User: The target is the B3/B4 tRNA-binding domain-containing protein from Enterococcus.

Target sequence: MKFYLRDSIVQLGMEAIVVAKVSNVNPDATLTGELEKYIADSEELAASYDREAIRLHSVIAGYREKMQKIGQSVKKNPPTAEALIKNIQRRGRMPRVNSIVDLYNAEALHSFLAIGAHDYDTITEFVEFTRAEEPAVFFPIGSSEKQVAIGDILYRDLNGVMAYLDARDGEAYKITATTKNLLLIMQGNANTDVASRVAALTRICENIQKVCPQANYEIAIVTPETDTFFE

Starting minibinder sequence: DEETRELLRQLKEELIKELEKKVAAGNIPEEYADPLIREIEDFHANALAYAGEPSAINDIFNRFDQVLNLIEDADPGDAEDLLEYIRSL

Computed backbone of the complex, before any changes:
Amino acid sequence: MKFYLRDSIVQLGMEAIVVAKVSNVNPDATLTGELEKYIADSEELAASYDREAIRLHSVIAGYREKMQKIGQSVKKNPPTAEALIKNIQRRGRMPRVNSIVDLYNAEALHSFLAIGAHDYDTITEFVEFTRAEEPAVFFPIGSSEKQVAIGDILYRDLNGVMAYLDARDGEAYKITATTKNLLLIMQGNANTDVASRVAALTRICENIQKVCPQANYEIAIVTPETDTFFE
Amino acid sequence: DEETRELLRQLKEELIKELEKKVAAGNIPEEYADPLIREIEDFHANALAYAGEPSAINDIFNRFDQVLNLIEDADPGDAEDLLEYIRSL
């Protein structure tokens, strides 16, 4: 699988994108007692945040600036970690989906980074990070098709759009109970450095290994100049 | 799954309660109340199709919470955009 980072994305301040392949996963695996405590501690942390301070945090502000630069509504496309914190403060708990999703949602409460997650084996040949150069159709998880406008941020494989506007993942690439291999993606924003995104993905992968002891991971940095690939 | 369907029903009711509160307060014009309720009900009906799909349910919960956030923060000029947003879910 090859990765391509287009200049239109670099111009938004993302000179590199961090990706991880995680092999031999089991999405149905049960969280350990240690990881249940990590989830509970992450919920408590989220409950403690002052929302004005979060709104002004450089990573969170970077996601709003990204949407503003492409002419998209910030109200309709809020930073995902900020929205998750607000929802935890409203409900008193994080939504629980499965062990893998719960772990990367918990990381977002610490790092404020948006995370793309996909079934690796559904992806054909490459992932291209770009702004749309022509109208396209997107098929989001659990929804009807959407129109992609020229200039919208996306990444795609040979067959279609995998994710749209940092927030919506494609139905054809979703993680299911039968998923064996993951692709995790941190595109970041202009206020996010590569080292912080590598550290965040490493924490997610190591926590996945605690749930799936046979899992292995590889982290790569995608730039316009590098021939980045996973075998 | 019956537990997930009950949660989705509760989320729908939460949206409608907040909408009714915002209409009563004048933050959402009265003429948008019935159209918005219809779109919330349509969104909920479509969401029920995914109640047995754990891989989709997180995205659906996020959409419910995002609609709730938009209703909570709505100004009178936002009503048409809110209607269009829910219709697009």
């Amino acid at each position: 699988m090859k990765f391509y980072l287009r200049d239109s994305i670099v111009q938004l301040g993302m000179e590199a994108i961090v990706v991880a392949k995680v092999s031999n996963v089991n999405p149905d695996a049960t969280l350990t007692g240690e990881l249940e405590k990590y989830i509970a501690d992450s919920e408590e942390l989220a409950a403690s945040y002052d929302r004005e301070a979060i709104r002004l945090h450089s990573v969170i502000a970077g996601y709003r600036e990204k949407m503003q630069k492409i002419g998209q509504s910030v109200k309709k496309n809020p930073p995902t970690a900020e929205a998750l914190i607000k929802n935890i403060q409203r409900r008193g708990r994080m939504p629980r989906v499965n062990s893998i999703v719960d772990l990367y949602n918990a990381e977002a409460l610490h790092s404020f980074l948006a995370i793309g997650a996909h079934d690796y084996d559904t992806i054909t040949e490459f992932v291209e990070f770009t702004r749309a150069e022509e109208p396209a159709v997107f098929f989001p998880i659990g929804s009807s098709e959407k129109q992609v406008a020229i200039g919208d941020i996306l990444y795609r494989d040979l067959n279609g759009v995998m994710a749209y506007l940092d927030a919506r993942d494609g139905e054809a690439y979703k993680i299911t109970a039968t998923t064996k291999n993951l692709l995790l993606i941190m595109q970041g924003n202009a206020n996010t450095d590569v080292a912080s995104r590598v550290a965040a993905l490493t924490r997610i992968c190591e926590n996945i290994q605690k749930v799936c002891p046979q899992a292995n991971y590889e982290i790569a940095i995608v730039t316009p100049e590098t021939d980045t690939f996973f075998e | 799954d019956e537990e997930t369907r009950e949660l989705l029903r509760q989320l729908k009711e939460e949206l409608i309660k907040e909408l009714e509160k915002k209409v009563a307060a004048g933050n959402i014009p009265e003429e948008y109340a019935d159209p918005l309720i219809r779109e919330i009900e349509d969104f909920h009906a479509n969401a029920l199709a995914y109640a047995g799909e754990p891989s989709a349910i997180n995205d659906i919960f996020n959409r419910f919470d995002q609609v709730l956030n938009l209703i909570e923060d709505a100004d009178p000029g936002d009503a048409e955009d809110l209607l269009e947003y829910i219709r697009s879910l």

Reply: All structures and binding effects here are computed, not measured.

User: Could phenylalanine in place of Asp59, aspartate in place of Asn69 and glycine in place of Ser88 cost the binder some of its grip?

Reply: No, the predicted grip stays about as before. On binder helix 3, Phe59 still rests against target Ile141, and Asp69 trades a hydrogen bond to target Arg90 for salt bridges with Lys86 and Arg90. Gly88's backbone bonds to target Lys146. Losses at binder Glu53 and Gln66 may offset these gains. The starting design remains the reference.

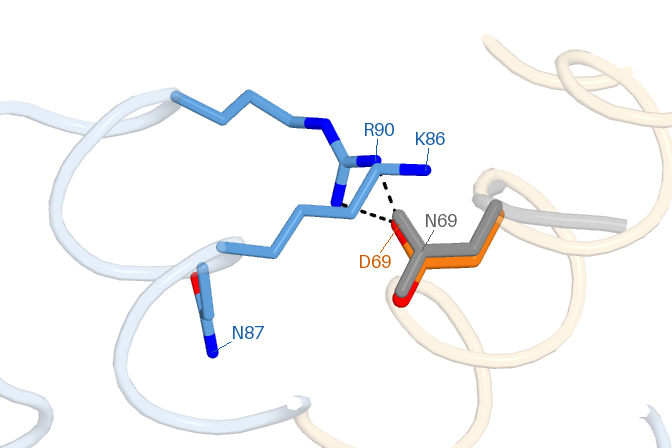
Aspartate in place of Asn69 near target Lys86, Asn87 and Arg90, with the old side chain gray, the new one orange and target residues blue. Each close-up shows one of several predicted models, with close polar atoms joined by dashes; only those that persist from model to model count as bonds in the text.

User: How would you describe the impact of lysine in place of Asp59, with aspartate in place of both Leu68 and Leu89?

Reply: Strongly negative, most likely. The original residues touch target Ile141, Arg90 and Ser143, respectively, but this variant cannot be placed reliably on the target, so no single substitution can be blamed.

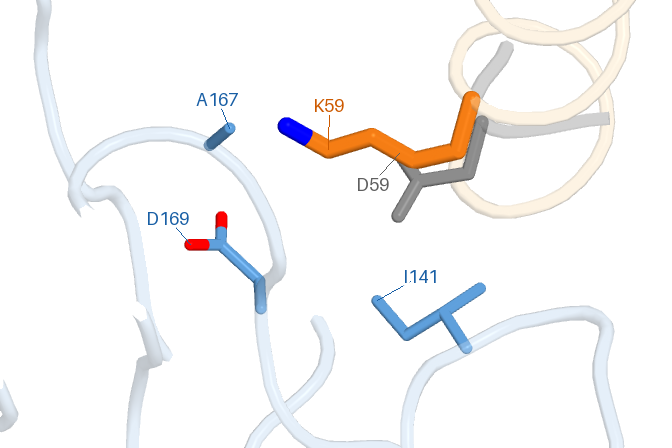
Lysine in place of Asp59, with target Ile141, Ala167 and Asp169.

User: Relative to the reference, does asparagine in place of Glu14 make a tighter or a looser binder?

Reply: Looser, by prediction. Glu14, on binder helix 1, forms a salt bridge with target Arg91. Asparagine makes no lasting contact, probably because it is both shorter and uncharged.

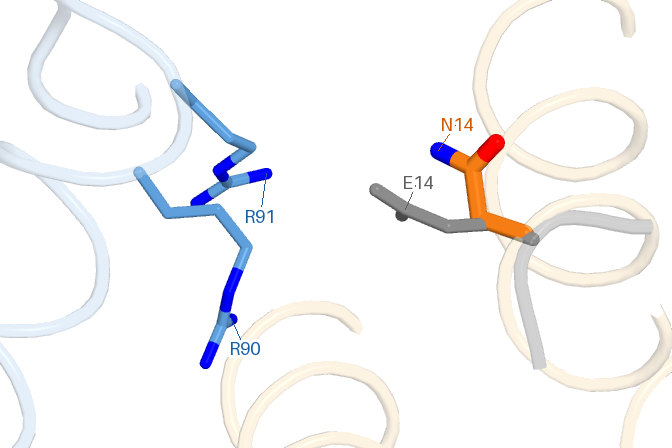
Asparagine in place of Glu14, with target Arg90 and Arg91.

User: Could phenylalanine in place of Tyr50, alanine in place of Pro54 and arginine in place of Glu72 weaken the grip?

Reply: Yes, the modelled grip loosens greatly. Phe50 stays against target Gly142, and Ala54, like proline, only grazes target Val97. Glu72 on binder helix 3, however, pairs with target Lys86 and Arg90, whereas arginine puts positive charge beside Arg90. That repulsion is the likeliest cause, though it is not tested alone.

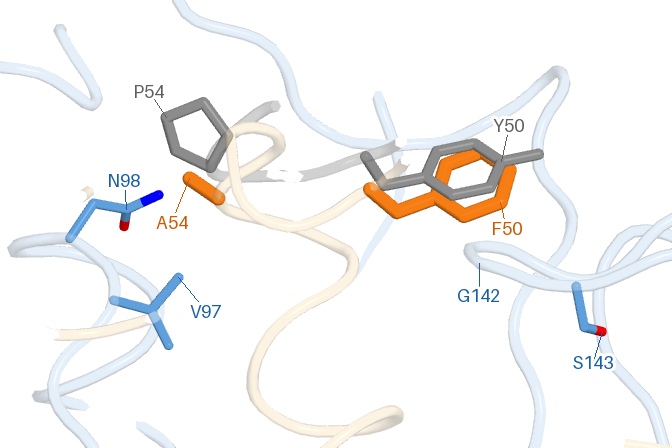
Phenylalanine in place of Tyr50 and alanine in place of Pro54, with target Val97, Asn98, Gly142 and Ser143.

User: What impact does phenylalanine in place of Asn58 have?

Reply: Positive, most likely. From binder helix 3, asparagine leans on target Val97, while the ring also reaches Pro95 and Asn105. Covering more of this largely nonpolar patch plausibly explains the gain. This variant becomes the reference.

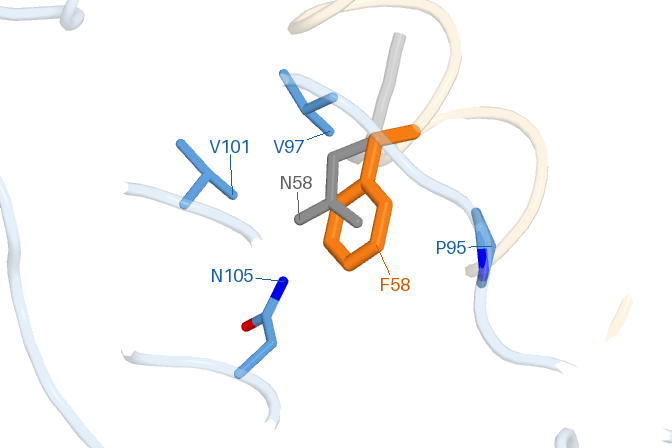
Phenylalanine in place of Asn58, with target Pro95, Val97, Val101 and Asn105.

User: Is the binder tighter or looser with glycine in place of Ala56?

Reply: Much looser, in the prediction. Alanine brushes target Ile141 and Gly142, and glycine loses that touch, while binder Leu89 loses a backbone bond to target Lys146. These changes seem small for such a drop; glycine's flexibility may also destabilize binder helix 3.

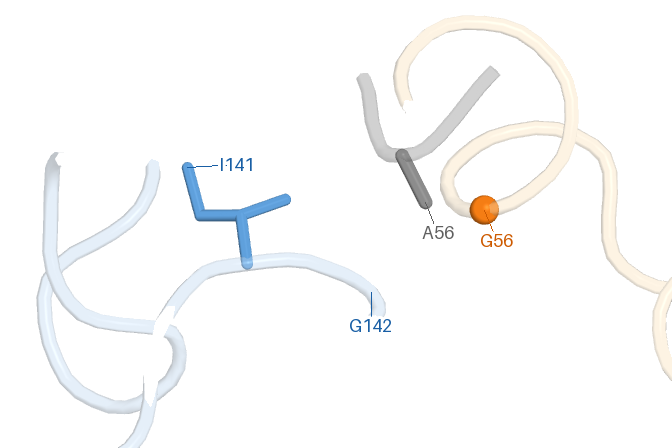
Glycine in place of Ala56, with target Ile141 and Gly142.

User: Could leucine in place of Asn69, phenylalanine in place of Leu70 and glycine in place of Ser88 cost some grip?

Reply: Yes, the computed grip loosens. Leu69 still lies against target Lys86 but cannot hydrogen-bond to Arg90. Phe70 and Gly88 preserve the contacts with target Lys75 and Lys146. Binder Glu14 and Asp65 also lose their salt bridges to target Arg91, so a disturbed polar network may be responsible.

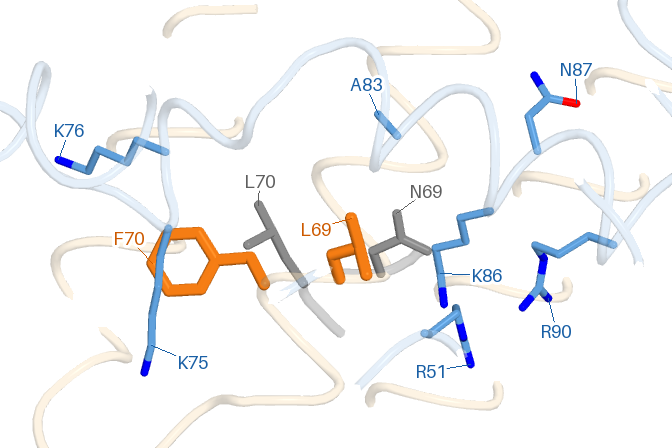
Leucine in place of Asn69 and phenylalanine in place of Leu70, with target residues including Lys75, Lys86 and Arg90.

User: How would you describe the impact of arginine in place of Glu53, leucine in place of Ala56 and phenylalanine in place of Leu89?

Reply: Very negative, most likely. Reversing the charge at binder loop position 53 removes the salt bridge to target Lys174. Leu56 only skims the target, and Phe89, at the binder's end, loses the backbone bonds to target Ser143 and Lys146. Any of these could contribute.

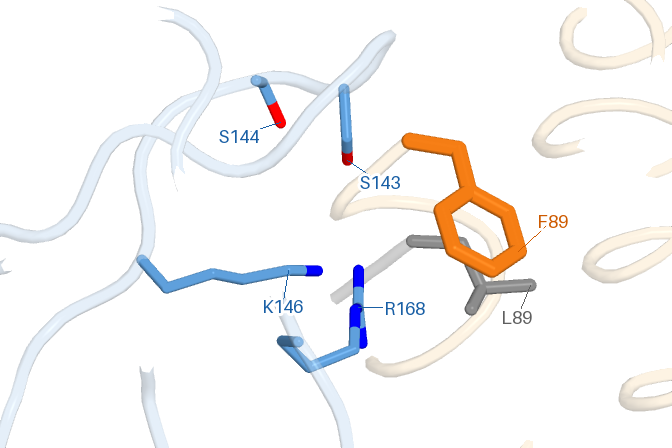
Phenylalanine in place of Leu89, with target Ser143, Ser144, Lys146 and Arg168.

User: Does methionine in place of Asn62 give a tighter or a looser binder?

Reply: Tighter, as modelled. Asparagine, midway along binder helix 3, hardly reaches target Asn87. Methionine settles against target Ala83, Leu84, Asn87 and Pro95, its flexible, nonpolar chain apparently filling space left empty before. The reference now carries Phe58 and Met62.

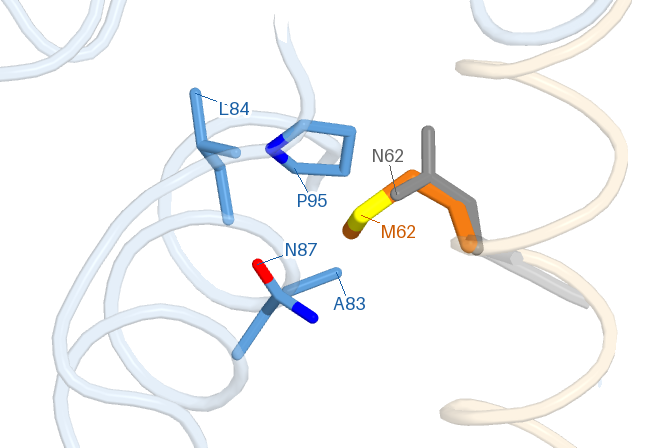
Methionine in place of Asn62, with target Ala83, Leu84, Asn87 and Pro95.

User: Could arginine in place of Tyr50 loosen the binder's hold?

Reply: No, the predicted hold is essentially unchanged. From binder helix 2, either side chain lies along the target loop at Gly142 and Ser143, suggesting that this contact needs no aromatic ring. The reference keeps tyrosine.

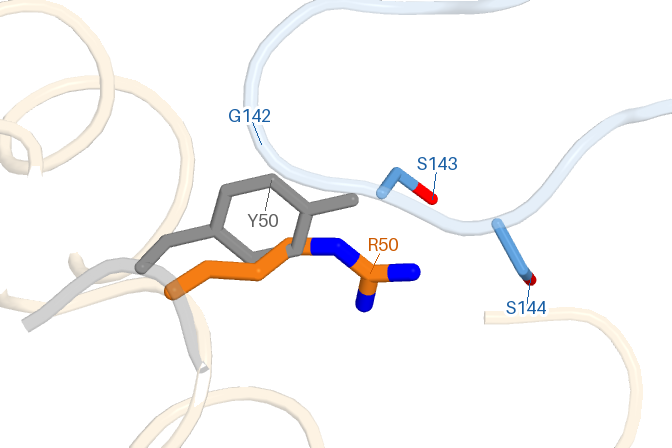
Arginine in place of Tyr50, with target Gly142, Ser143 and Ser144.

User: What is the impact of lysine in place of Pro54?

Reply: Negligible, most likely. At the start of binder helix 3, lysine meets target Val97 more fully than proline does, but the extra contact appears to be worth little. Proline stays.

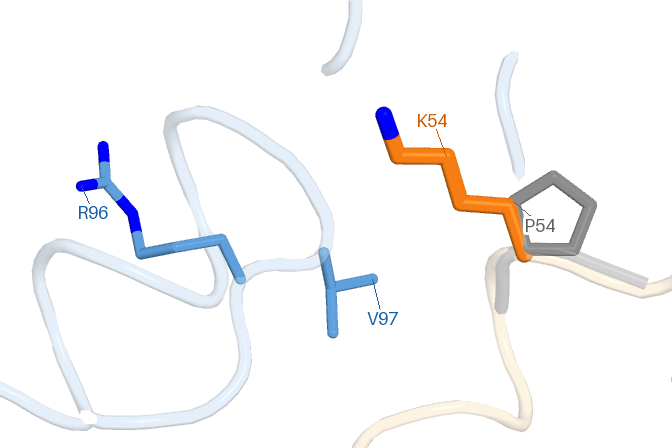
Lysine in place of Pro54, with target Arg96 and Val97.

User: Is the variant with tryptophan in place of Met62, phenylalanine in place of Arg63 and isoleucine in place of Asp65 tighter or looser?

Reply: Far looser, by prediction. All sit on binder helix 3. Trp62 touches target Thr80 and Ala83 but leaves Leu84, Asn87 and Pro95, perhaps being too bulky for methionine's niche. Phe63 rests on target Arg168 and gives up backbone bonds to Ile141 and Gly142. Ile65 forfeits the hydrogen bond to target Asn87 and salt bridges to Arg90 and Arg91. Their separate costs are unknown.

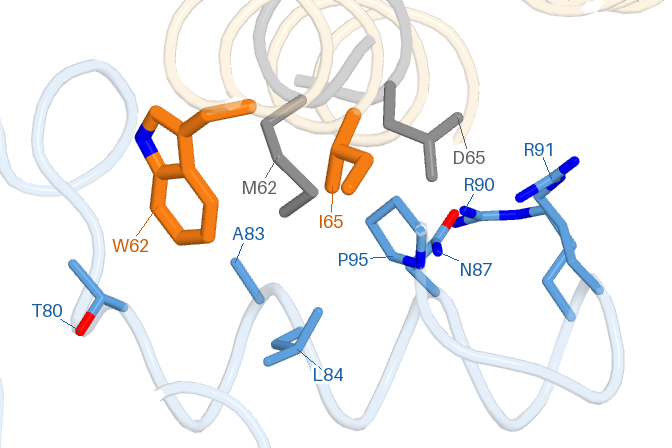
Tryptophan in place of Met62 and isoleucine in place of Asp65, with target residues including Ala83, Leu84, Asn87, Arg90 and Arg91.

User: Could leucine in place of Ala56, on its own, cost some grip?

Reply: Yes, the modelled grip loosens. Leucine presses more closely on target Ile141 and Gly142, but binder Tyr50 loses contact with target Ser143, and binder Ser55 loses its hydrogen bond to target Lys174. The bulk may displace its neighbors. Since glycine also fares worse, alanine seems to balance small size with helix stability.

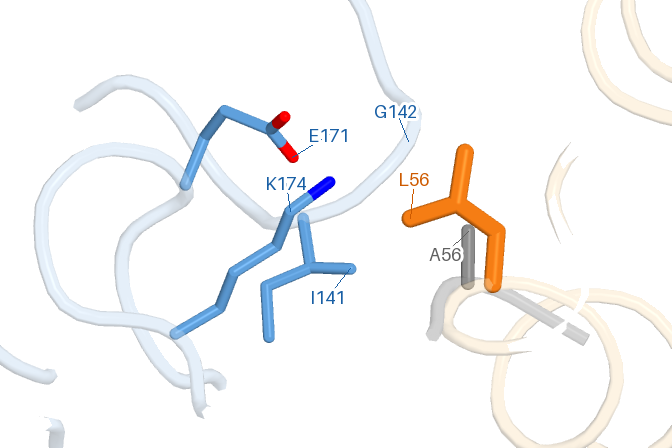
Leucine in place of Ala56, with target Ile141, Gly142, Glu171 and Lys174.

User: How would you describe the impact of glutamine in place of Tyr85?

Reply: Minimal, most likely. Both side chains reach from binder helix 4 to lie against target Lys76, so the ring appears dispensable. The reference is unchanged.

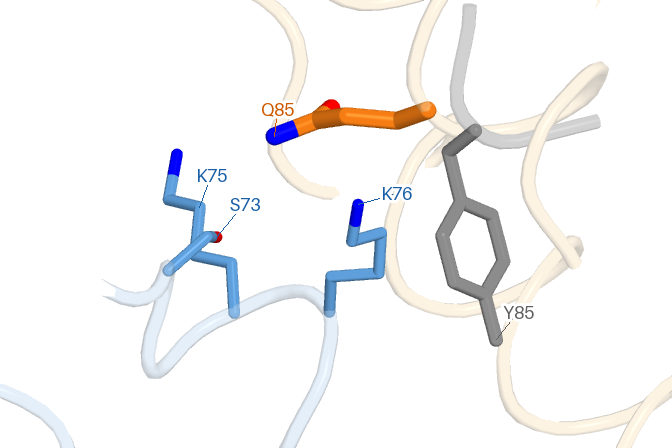
Glutamine in place of Tyr85, with target Ser73, Lys75 and Lys76.

User: Is binding tighter or looser with histidine in place of Tyr50, glutamate in place of Arg63 and tyrosine in place of Asn69?

Reply: Neither; predicted affinity roughly matches the reference. His50 keeps target Gly142 but loses Ser143. Glu63 turns a like-charge encounter with target Arg168 into a salt bridge, yet surrenders the backbone bonds to Ile141 and Gly142. Tyr69 trades its hydrogen bond to target Arg90 for bonds to Arg51 and the Lys86 backbone. Gains and losses may cancel, and none of these substitutions is kept.

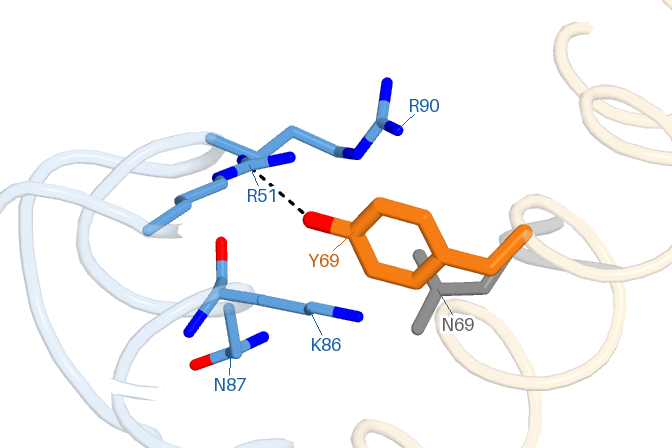
Tyrosine in place of Asn69, with target Arg51, Lys86, Asn87 and Arg90.

User: Could aspartate in place of Glu53, arginine in place of Ser55 and glutamine in place of Phe61 weaken the grip?

Reply: No, the predicted grip tightens. Asp53 preserves the salt bridge to target Lys174, and Gln61 the contact with target Pro95. Early in binder helix 3, Ser55 bonds to Lys174, whereas the longer arginine stretches across target Val97 and Ile141 and pairs with Asp169. That combination of packing and charge is the probable source of the gain, though no variant isolates it. All three substitutions enter the reference.

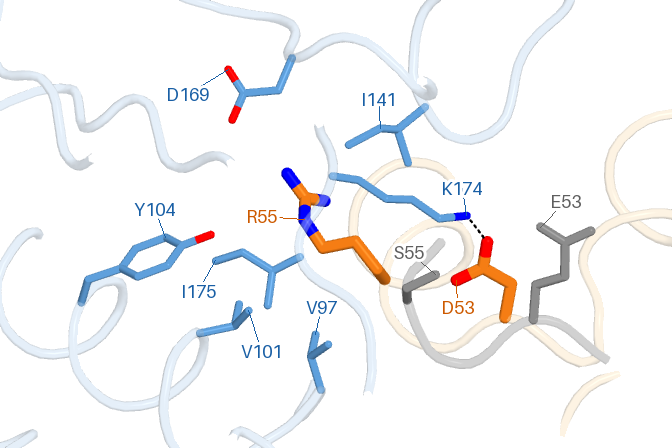
Arginine in place of Ser55 and aspartate in place of Glu53, with target residues including Val97, Ile141, Asp169 and Lys174.

User: What impact do tyrosine in place of Leu11, glutamine in place of Glu14 and methionine in place of Pro54 have?

Reply: Little to none, most likely. On binder helix 1, Tyr11 leans on target Arg91, which leucine scarcely reaches, and Gln14 replaces the salt bridge to Arg91 with a hydrogen bond. Unlike asparagine, glutamine seems long enough to stay in contact, and the tyrosine may compensate too. Met54 touches target Val97 just as proline now does. The reference stands.

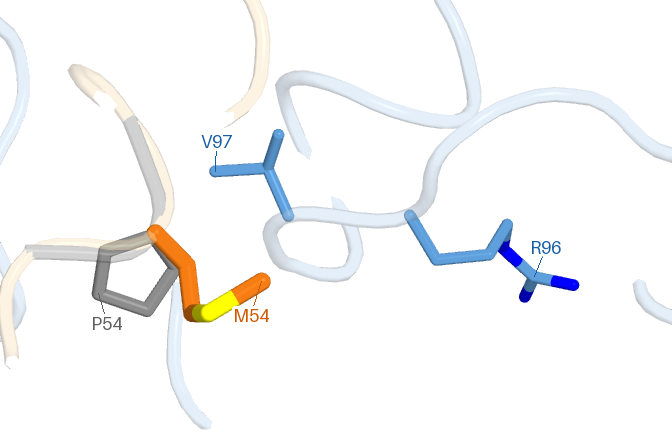
Methionine in place of Pro54, with target Arg96 and Val97.

User: Which design comes out best?

Reply: The one combining Asp53, Arg55, Phe58, Gln61 and Met62. It is predicted to bind far better than the starting design, with a confidently modelled interface.

Its sequence: DEETRELLRQLKEELIKELEKKVAAGNIPEEYADPLIREIEDFHANALAYAGDPRAIFDIQMRFDQVLNLIEDADPGDAEDLLEYIRSL

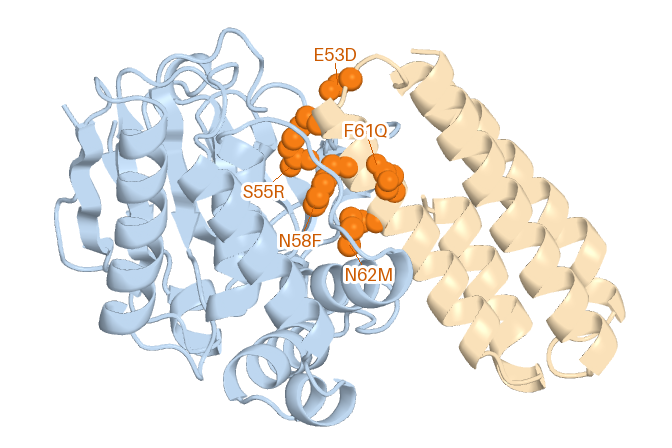
The whole final complex, with the target pale blue, the binder pale orange and side chains that differ from the start as orange spheres.

User: What does this target want from a binder?

Reply: The predictions favor an interface carried mainly by binder helix 3. The clearest support is for an aromatic ring at position 58 and a flexible, nonpolar chain at 62, together covering the target surface around Ala83, Leu84, Pro95 and Val97. Arginine at 55, reaching target Asp169, also looks favorable.

Around that core, they favor acidic or hydrogen-bonding partners for the target's basic residues: binder Glu14, Asp65, Asn69 and Glu72 facing target Arg90 and Arg91, and an acid at binder position 53 facing target Lys174. Binder positions 50, 54 and 85 tolerate some variation.

The predictions argue against glycine or leucine at binder position 56 and a short, neutral side chain at 14. Less certainly, since these substitutions come only in groups, they discourage positive charge at 53 or 72, tryptophan at 62, and purely nonpolar side chains at 65 or 69.